Side-chain changes in a minibinder against dTDP-4-dehydrorhamnose 3,5-epimerase

The target was a bacterial dTDP-4-dehydrorhamnose 3,5-epimerase.

Target sequence: MSKVLDQIKFIKQPIINVEGGNVFRIMKKSDFEEFNFKEAYFSSIDFNFIKGWKMQLKMSSNICVPTGNVKFTFVSEDFKKHKTFLIGEDNYGIITIPPKVWYSFKGISEKTSLILNIANSEHNVNDIKKINLDEFPLKITL

Starting minibinder sequence: TQAEIYLLEKKVEGRAYKKLGKDADAKKYNAISKRLAEVIKKKGLENADHEKVSAAVDDVIKEFQ

Modelled complex:
């Protein structure tokens, strides 16, 4: 049974409107006291491109999309359950992702979407599983 | 809810196609969004689990192929 998918949480965050440029709140230590930060990085995705499938074996992530909009699809390790989240300018917040969940993501805004990952481990290729999009066992529309 | 996420996705996609000048695709995705809202209401899927909503989304998309 996929209790891992139930651990995926979306936490809405404010965009504070100010003249000349908005403030996109991300996270405070006080709200994430048990999260042990190790690495942060941006990635991007263009409209209609799909990336995945990947699984982090050890990394937990807090992800936001301050520019654009991205649809994330998560699949349980046994390929039987899935969940979808839309994160970006139209639904801004932090999504908390545990290890050992398959994920793919699709850019759904006309402009390139920017994705911030705040992680509790450093990137390590030996801790990542991959399956090509066309070889994934679960057939879902992305 | 999962239903709200899929409805938002189709709305965002329609808007993206419009901004790219792809009016036929924008019209298609706006129609998909409207039809999906009708199906969600008709089948009582407003609070359904992800698998049921996803299946309904797939069925709606097939209507526009």
């Amino acid at each position: 049974m996929s209790k891992v998918l139930d651990q995926i949480k979306f936490i809405k965050q404010p965009i504070i409107n100010v003249e000349g440029g908005n403030v996109f709140r991300i996270m405070k230590k006080s709200d994430f006291e048990e999260f042990n930060f190790k690495e942060a990085y941006f990635s991007s995705i263009d409209f209609n491109f799909i990336k995945g499938w990947k699984m982090q074996l050890k990394m937990s992530s807090n992800i936001c999309v301050p520019t654009g909009n991205v649809k994330f699809t998560f699949v349980s390790e046994d390929f039987k359950k899935h969940k979808t989240f839309l994160i970006g300018e139209d639904n801004y917040g932090i999504i908390t992702i545990p290890p050992k969940v398959w994920y793919s993501f699709k850019g759904i805004s006309e402009k390139t979407s920017l994705i911030l990952n705040i992680a509790n481990s450093e990137h390590n290729v030996n801790d990542i599983k991959k399956i090509n999009l066309d070889e994934f066992p679960l057939k879902i529309t992305l | 809810t999962q239903a709200e996420i899929y409805l938002l996705e189709k709305k965002v996609e329609g808007r993206a196609y419009k901004k790219l000048g792809k009016d036929a695709d924008a019209k298609k995705y706006n129609a998909i969004s409207k039809r999906l809202a009708e199906v969600i209401k008709k089948k009582g899927l407003e609070n359904a689990d992800h698998e049921k909503v996803s299946a309904a989304v797939d069925d709606v998309i097939k209507e526009f192929q």

All structures and binding outcomes here were computed rather than measured, and experiments might show otherwise.

In the first step, V12L, A16L and H50F appeared to impair predicted binding severely. On the binder's first helix, V12 had rested against target N69, D90 and I108, and A16 against target F47, S109 and E110. On its third helix, H50 had hydrogen-bonded to target H82. The variant had no reliable placement, so crowding by the leucines and the loss of histidine's polar ring were only possible causes.

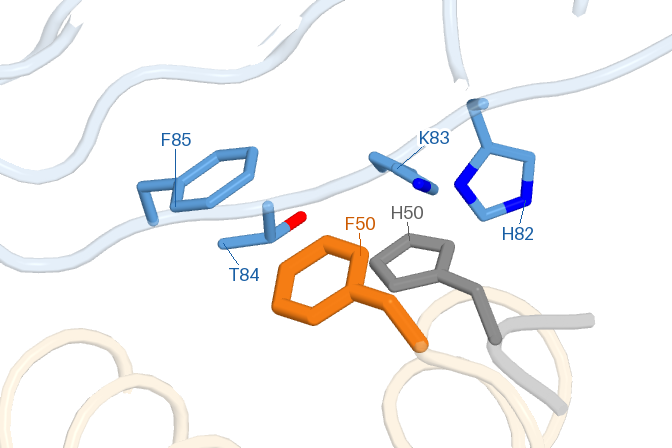
H50F overlaid on the earlier pose near target H82, K83 and T84, with the old side chain gray, the new one orange and target residues blue. Only one of the repeated predictions is pictured each time, with dashes for its possible hydrogen bonds; only those that persist from model to model count as bonds in the text.

Within the binder, the changes E9M and V12N greatly decreased predicted affinity. E9, on the first helix, had formed a salt bridge with target K71, which neutral methionine could not replace. Asparagine put a polar amide where valine had met target I108. Either might explain why no convincing complex emerged.

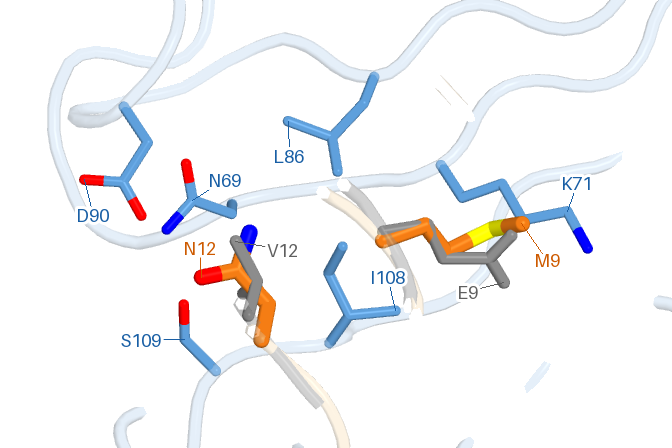
E9M and V12N near target N69, K71, D90 and I108.

The predicted outcome of I5V with H50D was a large loss of binding, with no dependable pose. Binder I5 had lain against target T84 and F85, and valine shortened it by one carbon. Aspartate placed a negative charge where H50 had touched target H82, K83 and T84, perhaps a poor match for the backbone of H82.

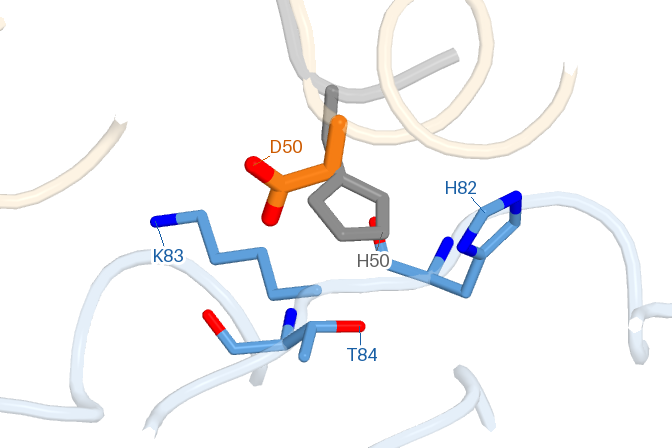
H50D overlaid on the earlier pose beside target H82, K83 and T84.

Compared with the starting design, I5V with E13L was predicted to bind better, and both were carried into the running best. V5 kept the contacts with target T84 and F85, which cast suspicion on H50D in the previous step. L13 gave up glutamate's salt bridge to target K106 but stayed against I108, plausibly a better partner for a nonpolar side chain. On the third helix, binder S54 gained a hydrogen bond to target H82, while H50 now touched only K83. Neither change could be credited alone.

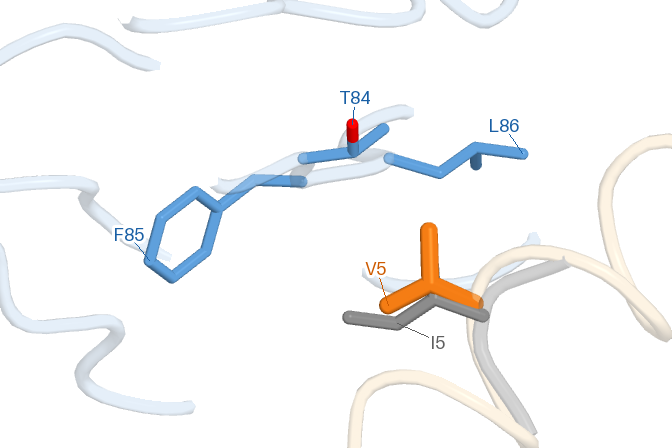
I5V beside target T84, F85 and L86.

The next step modelled Y6S, L8F and L20H, which appeared to weaken binding sharply. Along the first helix, Y6 had touched and hydrogen-bonded to target T84, L8 had met L86 and D90, and L20 had covered F47 and E110. No credible pose remained. Serine may have been too short, phenylalanine too bulky or histidine too polar.

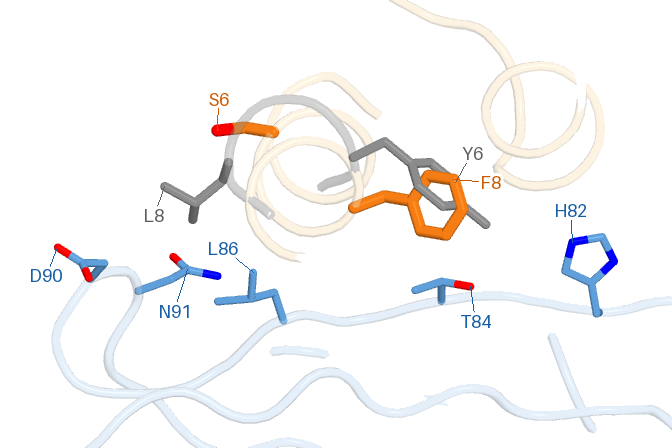
L8F and Y6S overlaid on the earlier pose near target T84, L86 and D90.

L8I, K19E and L20F appeared to damage predicted binding badly, leaving the binder's position unresolved. Binder K19 had formed a salt bridge with target E110, so glutamate presumably turned attraction into repulsion. The other changes stayed hydrophobic but altered the shapes presented to target L86 and F47, and could also have contributed.

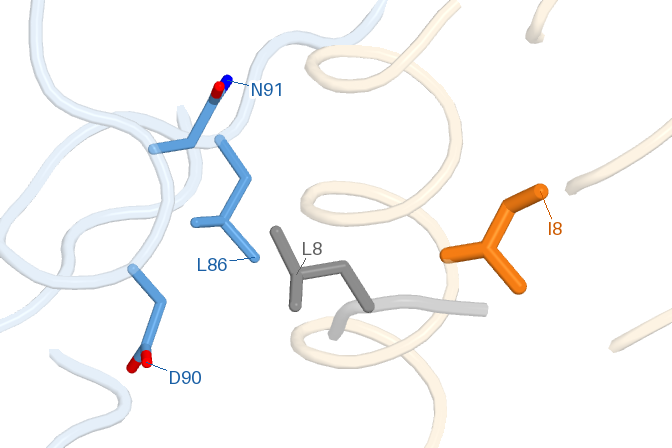
L8I overlaid on the earlier pose near target L86, D90 and N91.

Y17N and H50D together lowered the binder's predicted affinity steeply. Y17, on the first helix, had leaned on target F47 and hydrogen-bonded to N48, and asparagine lacked its ring and reach. Binder H50 had touched target K83. No trustworthy complex formed, but H50D had now appeared in two weakened variants, suggesting that aspartate suited this site poorly despite the nearby lysine.

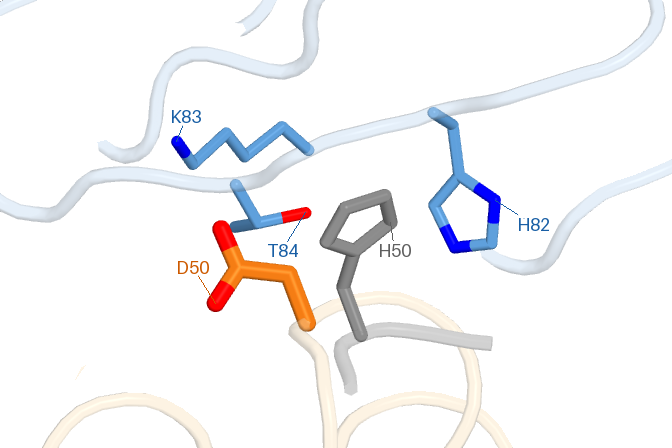
H50D overlaid on the earlier pose near target H82, K83 and T84.

The computed outcome of E9R, V12L and Y17F was a major loss of binding, without a settled pose. Arginine put a positive charge where binder E9 had paired with target K71, making repulsion likely. Leucine again enlarged the side chain facing target N69 and I108, and phenylalanine lacked the hydroxyl that probably bonded to target N48.

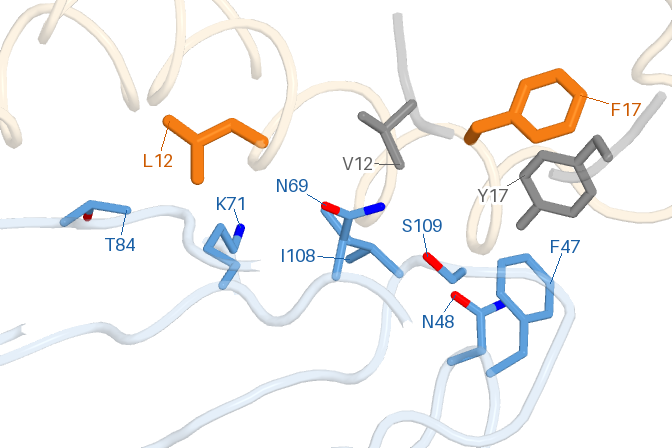
V12L and Y17F overlaid on the earlier pose near target F47, N48, N69 and I108.

Against the running best, L8D, L20G and E51V were predicted to be far worse, and the binder could not be placed reliably. Aspartate brought a negative charge to target L86 and the like-charged D90, while glycine removed the side chain covering target F47 and probably loosened the helix. Valine could not reproduce a side-chain hydrogen bond such as binder E51 may have offered in its link to the backbone of target H82.

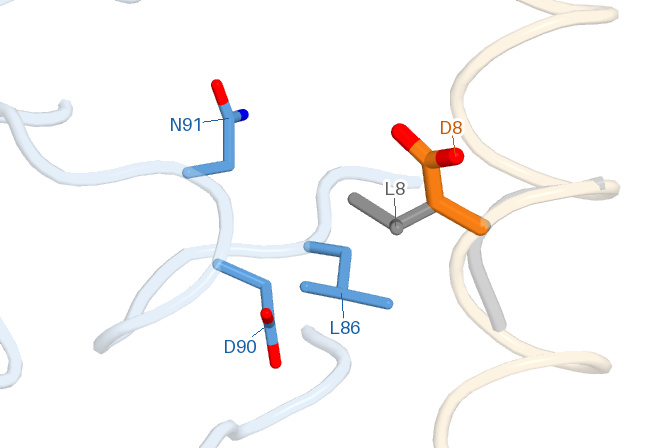
L8D overlaid on the earlier pose beside target L86, D90 and N91.

Modelled next were V5W and R15Y, which appeared to impair binding heavily. The site on target T84 and F85 had accepted isoleucine and valine, but tryptophan may have been too large. Tyrosine also removed the charge behind binder R15's salt bridge to target D90. With no credible pose, the two effects could not be separated.

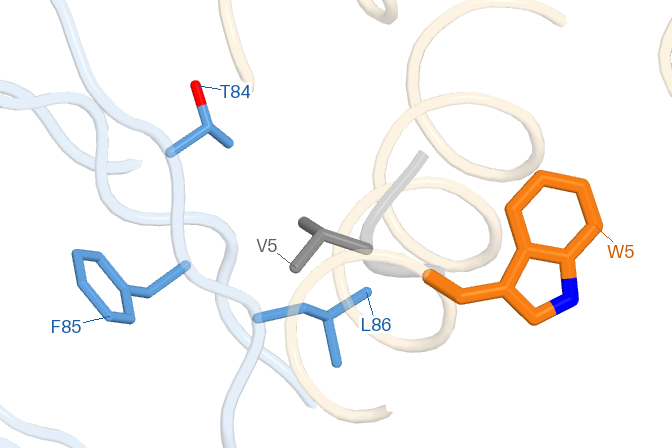
V5W overlaid on the earlier pose beside target T84, F85 and L86.

E9I, R15N and D58T appeared to reduce predicted binding drastically and gave no clear complex. The first two removed the charges that had paired with target K71 and D90, a plausible cause. Threonine also replaced the third-helix aspartate that had hydrogen-bonded to target T141.

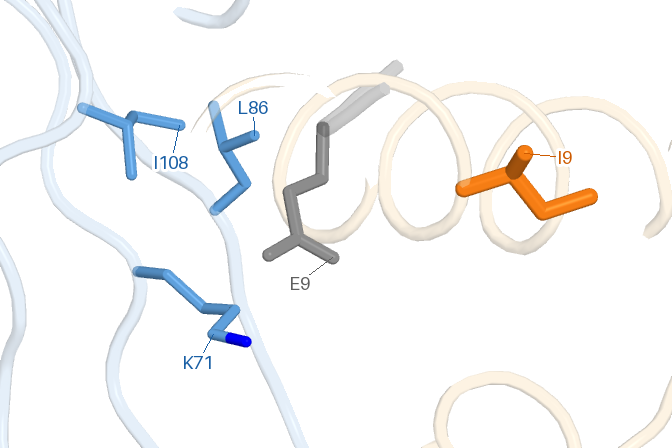
E9I overlaid on the earlier pose near target K71, L86 and I108.

Within the binder, Y6K, R15K and A16G greatly decreased expected affinity, and no dependable pose was found. Lysine at position 15 kept the positive charge for target D90, though not arginine's broad hydrogen-bonding group. Y6K removed the ring beside target T84, and A16G removed the methyl group facing F47, S109 and E110. Lost packing or a more flexible helix may have been responsible.

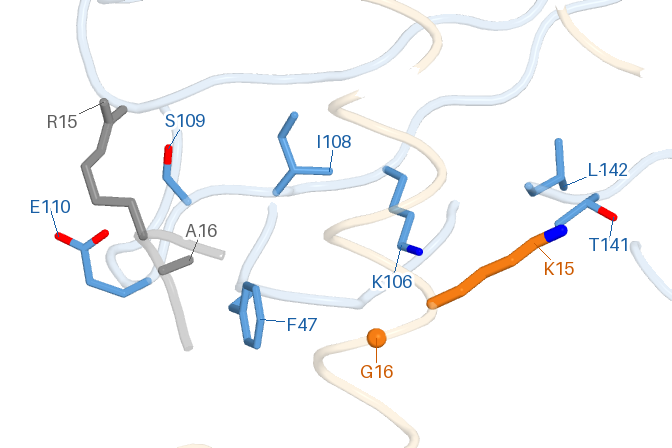
A16G and R15K overlaid on the earlier pose near target F47, I108, S109 and E110.

The predicted outcome of Q2E with Y17F was a large loss of binding, although both preserved side-chain shape. Binder Q2 had hydrogen-bonded to the backbone of target T84, and glutamate could not donate such a bond as glutamine can. Y17F again removed the hydroxyl near target N48. The pose was too uncertain to show which mattered.

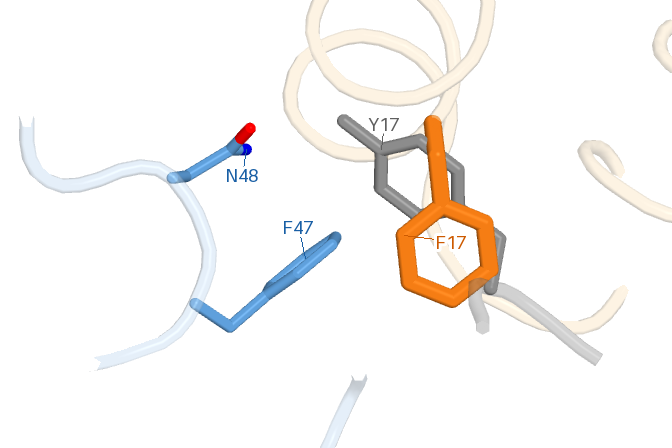
Y17F overlaid on the earlier pose beside target F47 and N48.

Relative to the running best, V12W with A16K was computed to be much worse, with no convincing placement. Both put long or bulky side chains where small ones had sat close to the target's I108, S109 and E110. Crowding seemed likely, and any attraction between the lysine and E110 evidently did not rescue the pair.

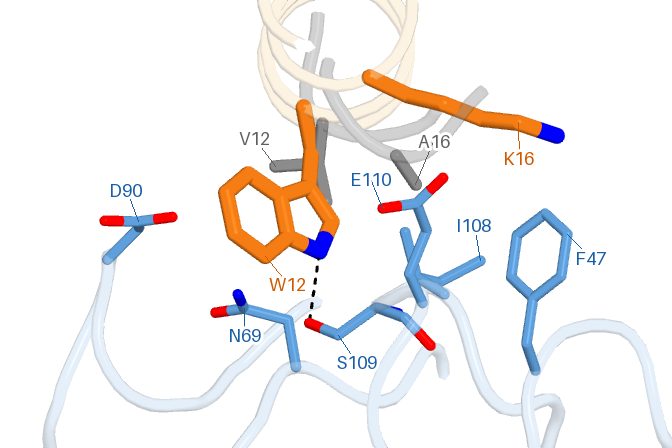
V12W and A16K among target F47, N69, I108, S109 and E110.

The following step modelled Y6H, V12S and R15H, which appeared to impair binding severely and left the pose undefined. Histidine offered less reach than tyrosine toward target T84, and little of arginine's charge toward D90. Serine gave up valine's nonpolar surface against target I108. Smaller, larger and polar replacements for binder V12 had all fared poorly, though always alongside other changes.

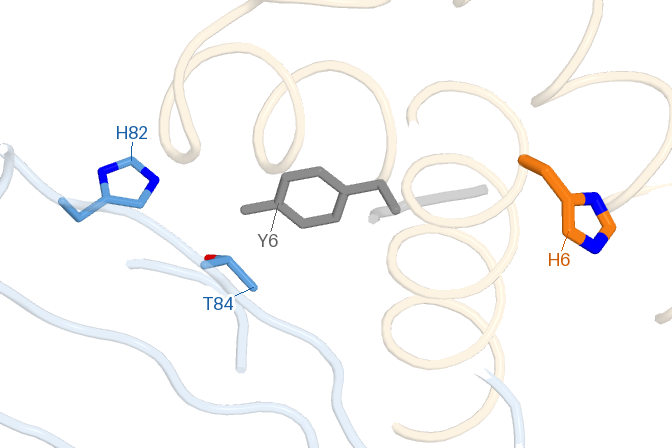
Y6H overlaid on the earlier pose near target H82 and T84.

Q2Y, Y17S and S54L appeared to weaken predicted binding greatly. Each replaced a binder residue that had made a hydrogen bond, to the target's T84 backbone, N48 and H82 respectively. Those losses, or the added bulk of tyrosine and leucine, might explain why no reliable complex emerged.

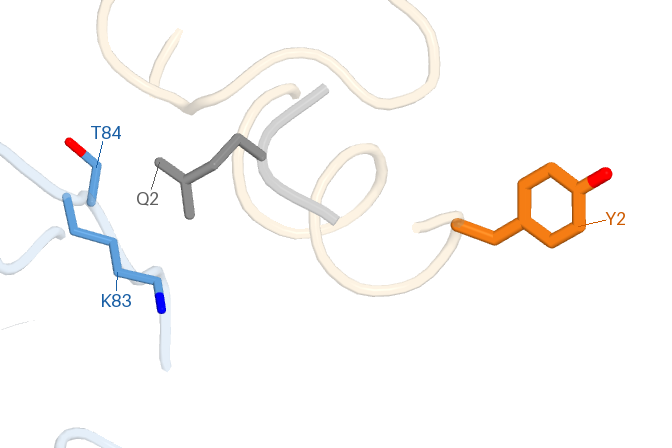
Q2Y overlaid on the earlier pose beside target K83 and T84.

The changes E9R, R15L and E51Y sharply decreased the binder's predicted affinity, leaving no well-defined pose. Arginine again faced target K71 with a like charge, and leucine could not pair with target D90, so both salt bridges were presumably lost. Tyrosine also put a bulky ring where binder E51 had bonded to the backbone of target H82.

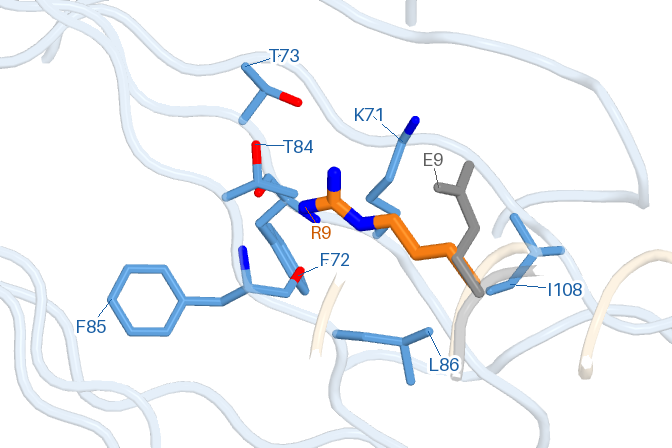
E9R overlaid on the earlier pose near target K71, T84, L86 and I108.

The predicted outcome of G14A, Y17N and H50N was a gain in binding, and all three were kept. Where H50 had touched only target K83, N50 lay against H82 and K83 and hydrogen-bonded to H82 and T84. Its neutral amide can both donate and accept hydrogen bonds, which may explain the contrast with the earlier pairing of Y17N and H50D. N17 lost the bond to target N48 and only grazed F47, so the tyrosine was dispensable here. Binder position 14 made no lasting target contact before or after, though alanine may have steadied the helix. Binder Q2 gained contact with target K83 and E51 with H82, while S54 lost its bond to H82. No change was isolated as the cause.

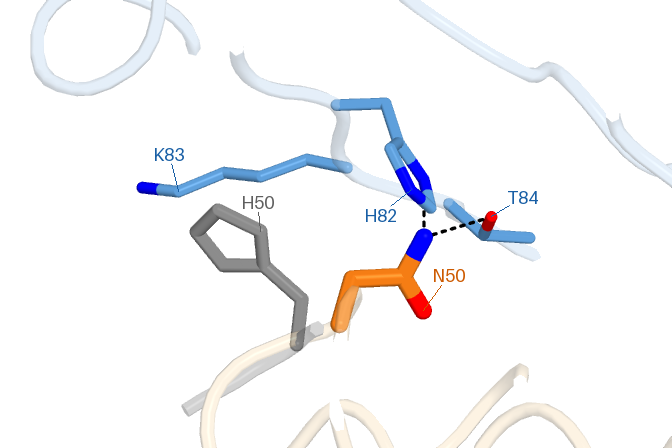
H50N beside target H82, K83 and T84.

This design, carrying I5V, E13L, G14A, Y17N and H50N, was the best overall. It had a confidently modelled interface and was predicted to bind far better than the start.

Final minibinder sequence: TQAEVYLLEKKVLARANKKLGKDADAKKYNAISKRLAEVIKKKGLENADNEKVSAAVDDVIKEFQ

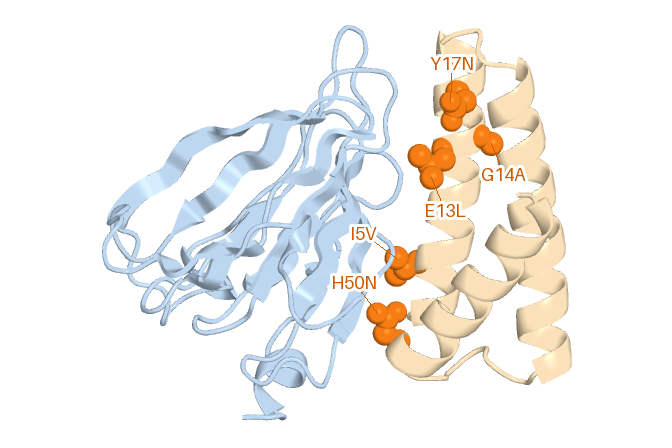
The final complex, with the target pale blue, the binder pale orange and the side chains that differ from the start as orange spheres.

The predictions favored a first helix with compact nonpolar side chains: V5 against target T84 and F85, L8 against L86, V12 and L13 against I108, and A16 and L20 against F47. Around these they favored complementary charges, with binder E9, R15 and K19 opposite target K71, D90 and E110. The target strand from H82 to T84 was best served by hydrogen-bonding partners, namely binder Q2, Y6, N50 and E51, while D58 bonded to target T141. Because changes always came in groups, the cautions were less certain for any single position. The predictions nevertheless argued against bulk at binder positions 5, 12 and 16, glycine at 16 or 20, aspartate at 8 or 50, and removing or reversing the charges at 9, 15 and 19.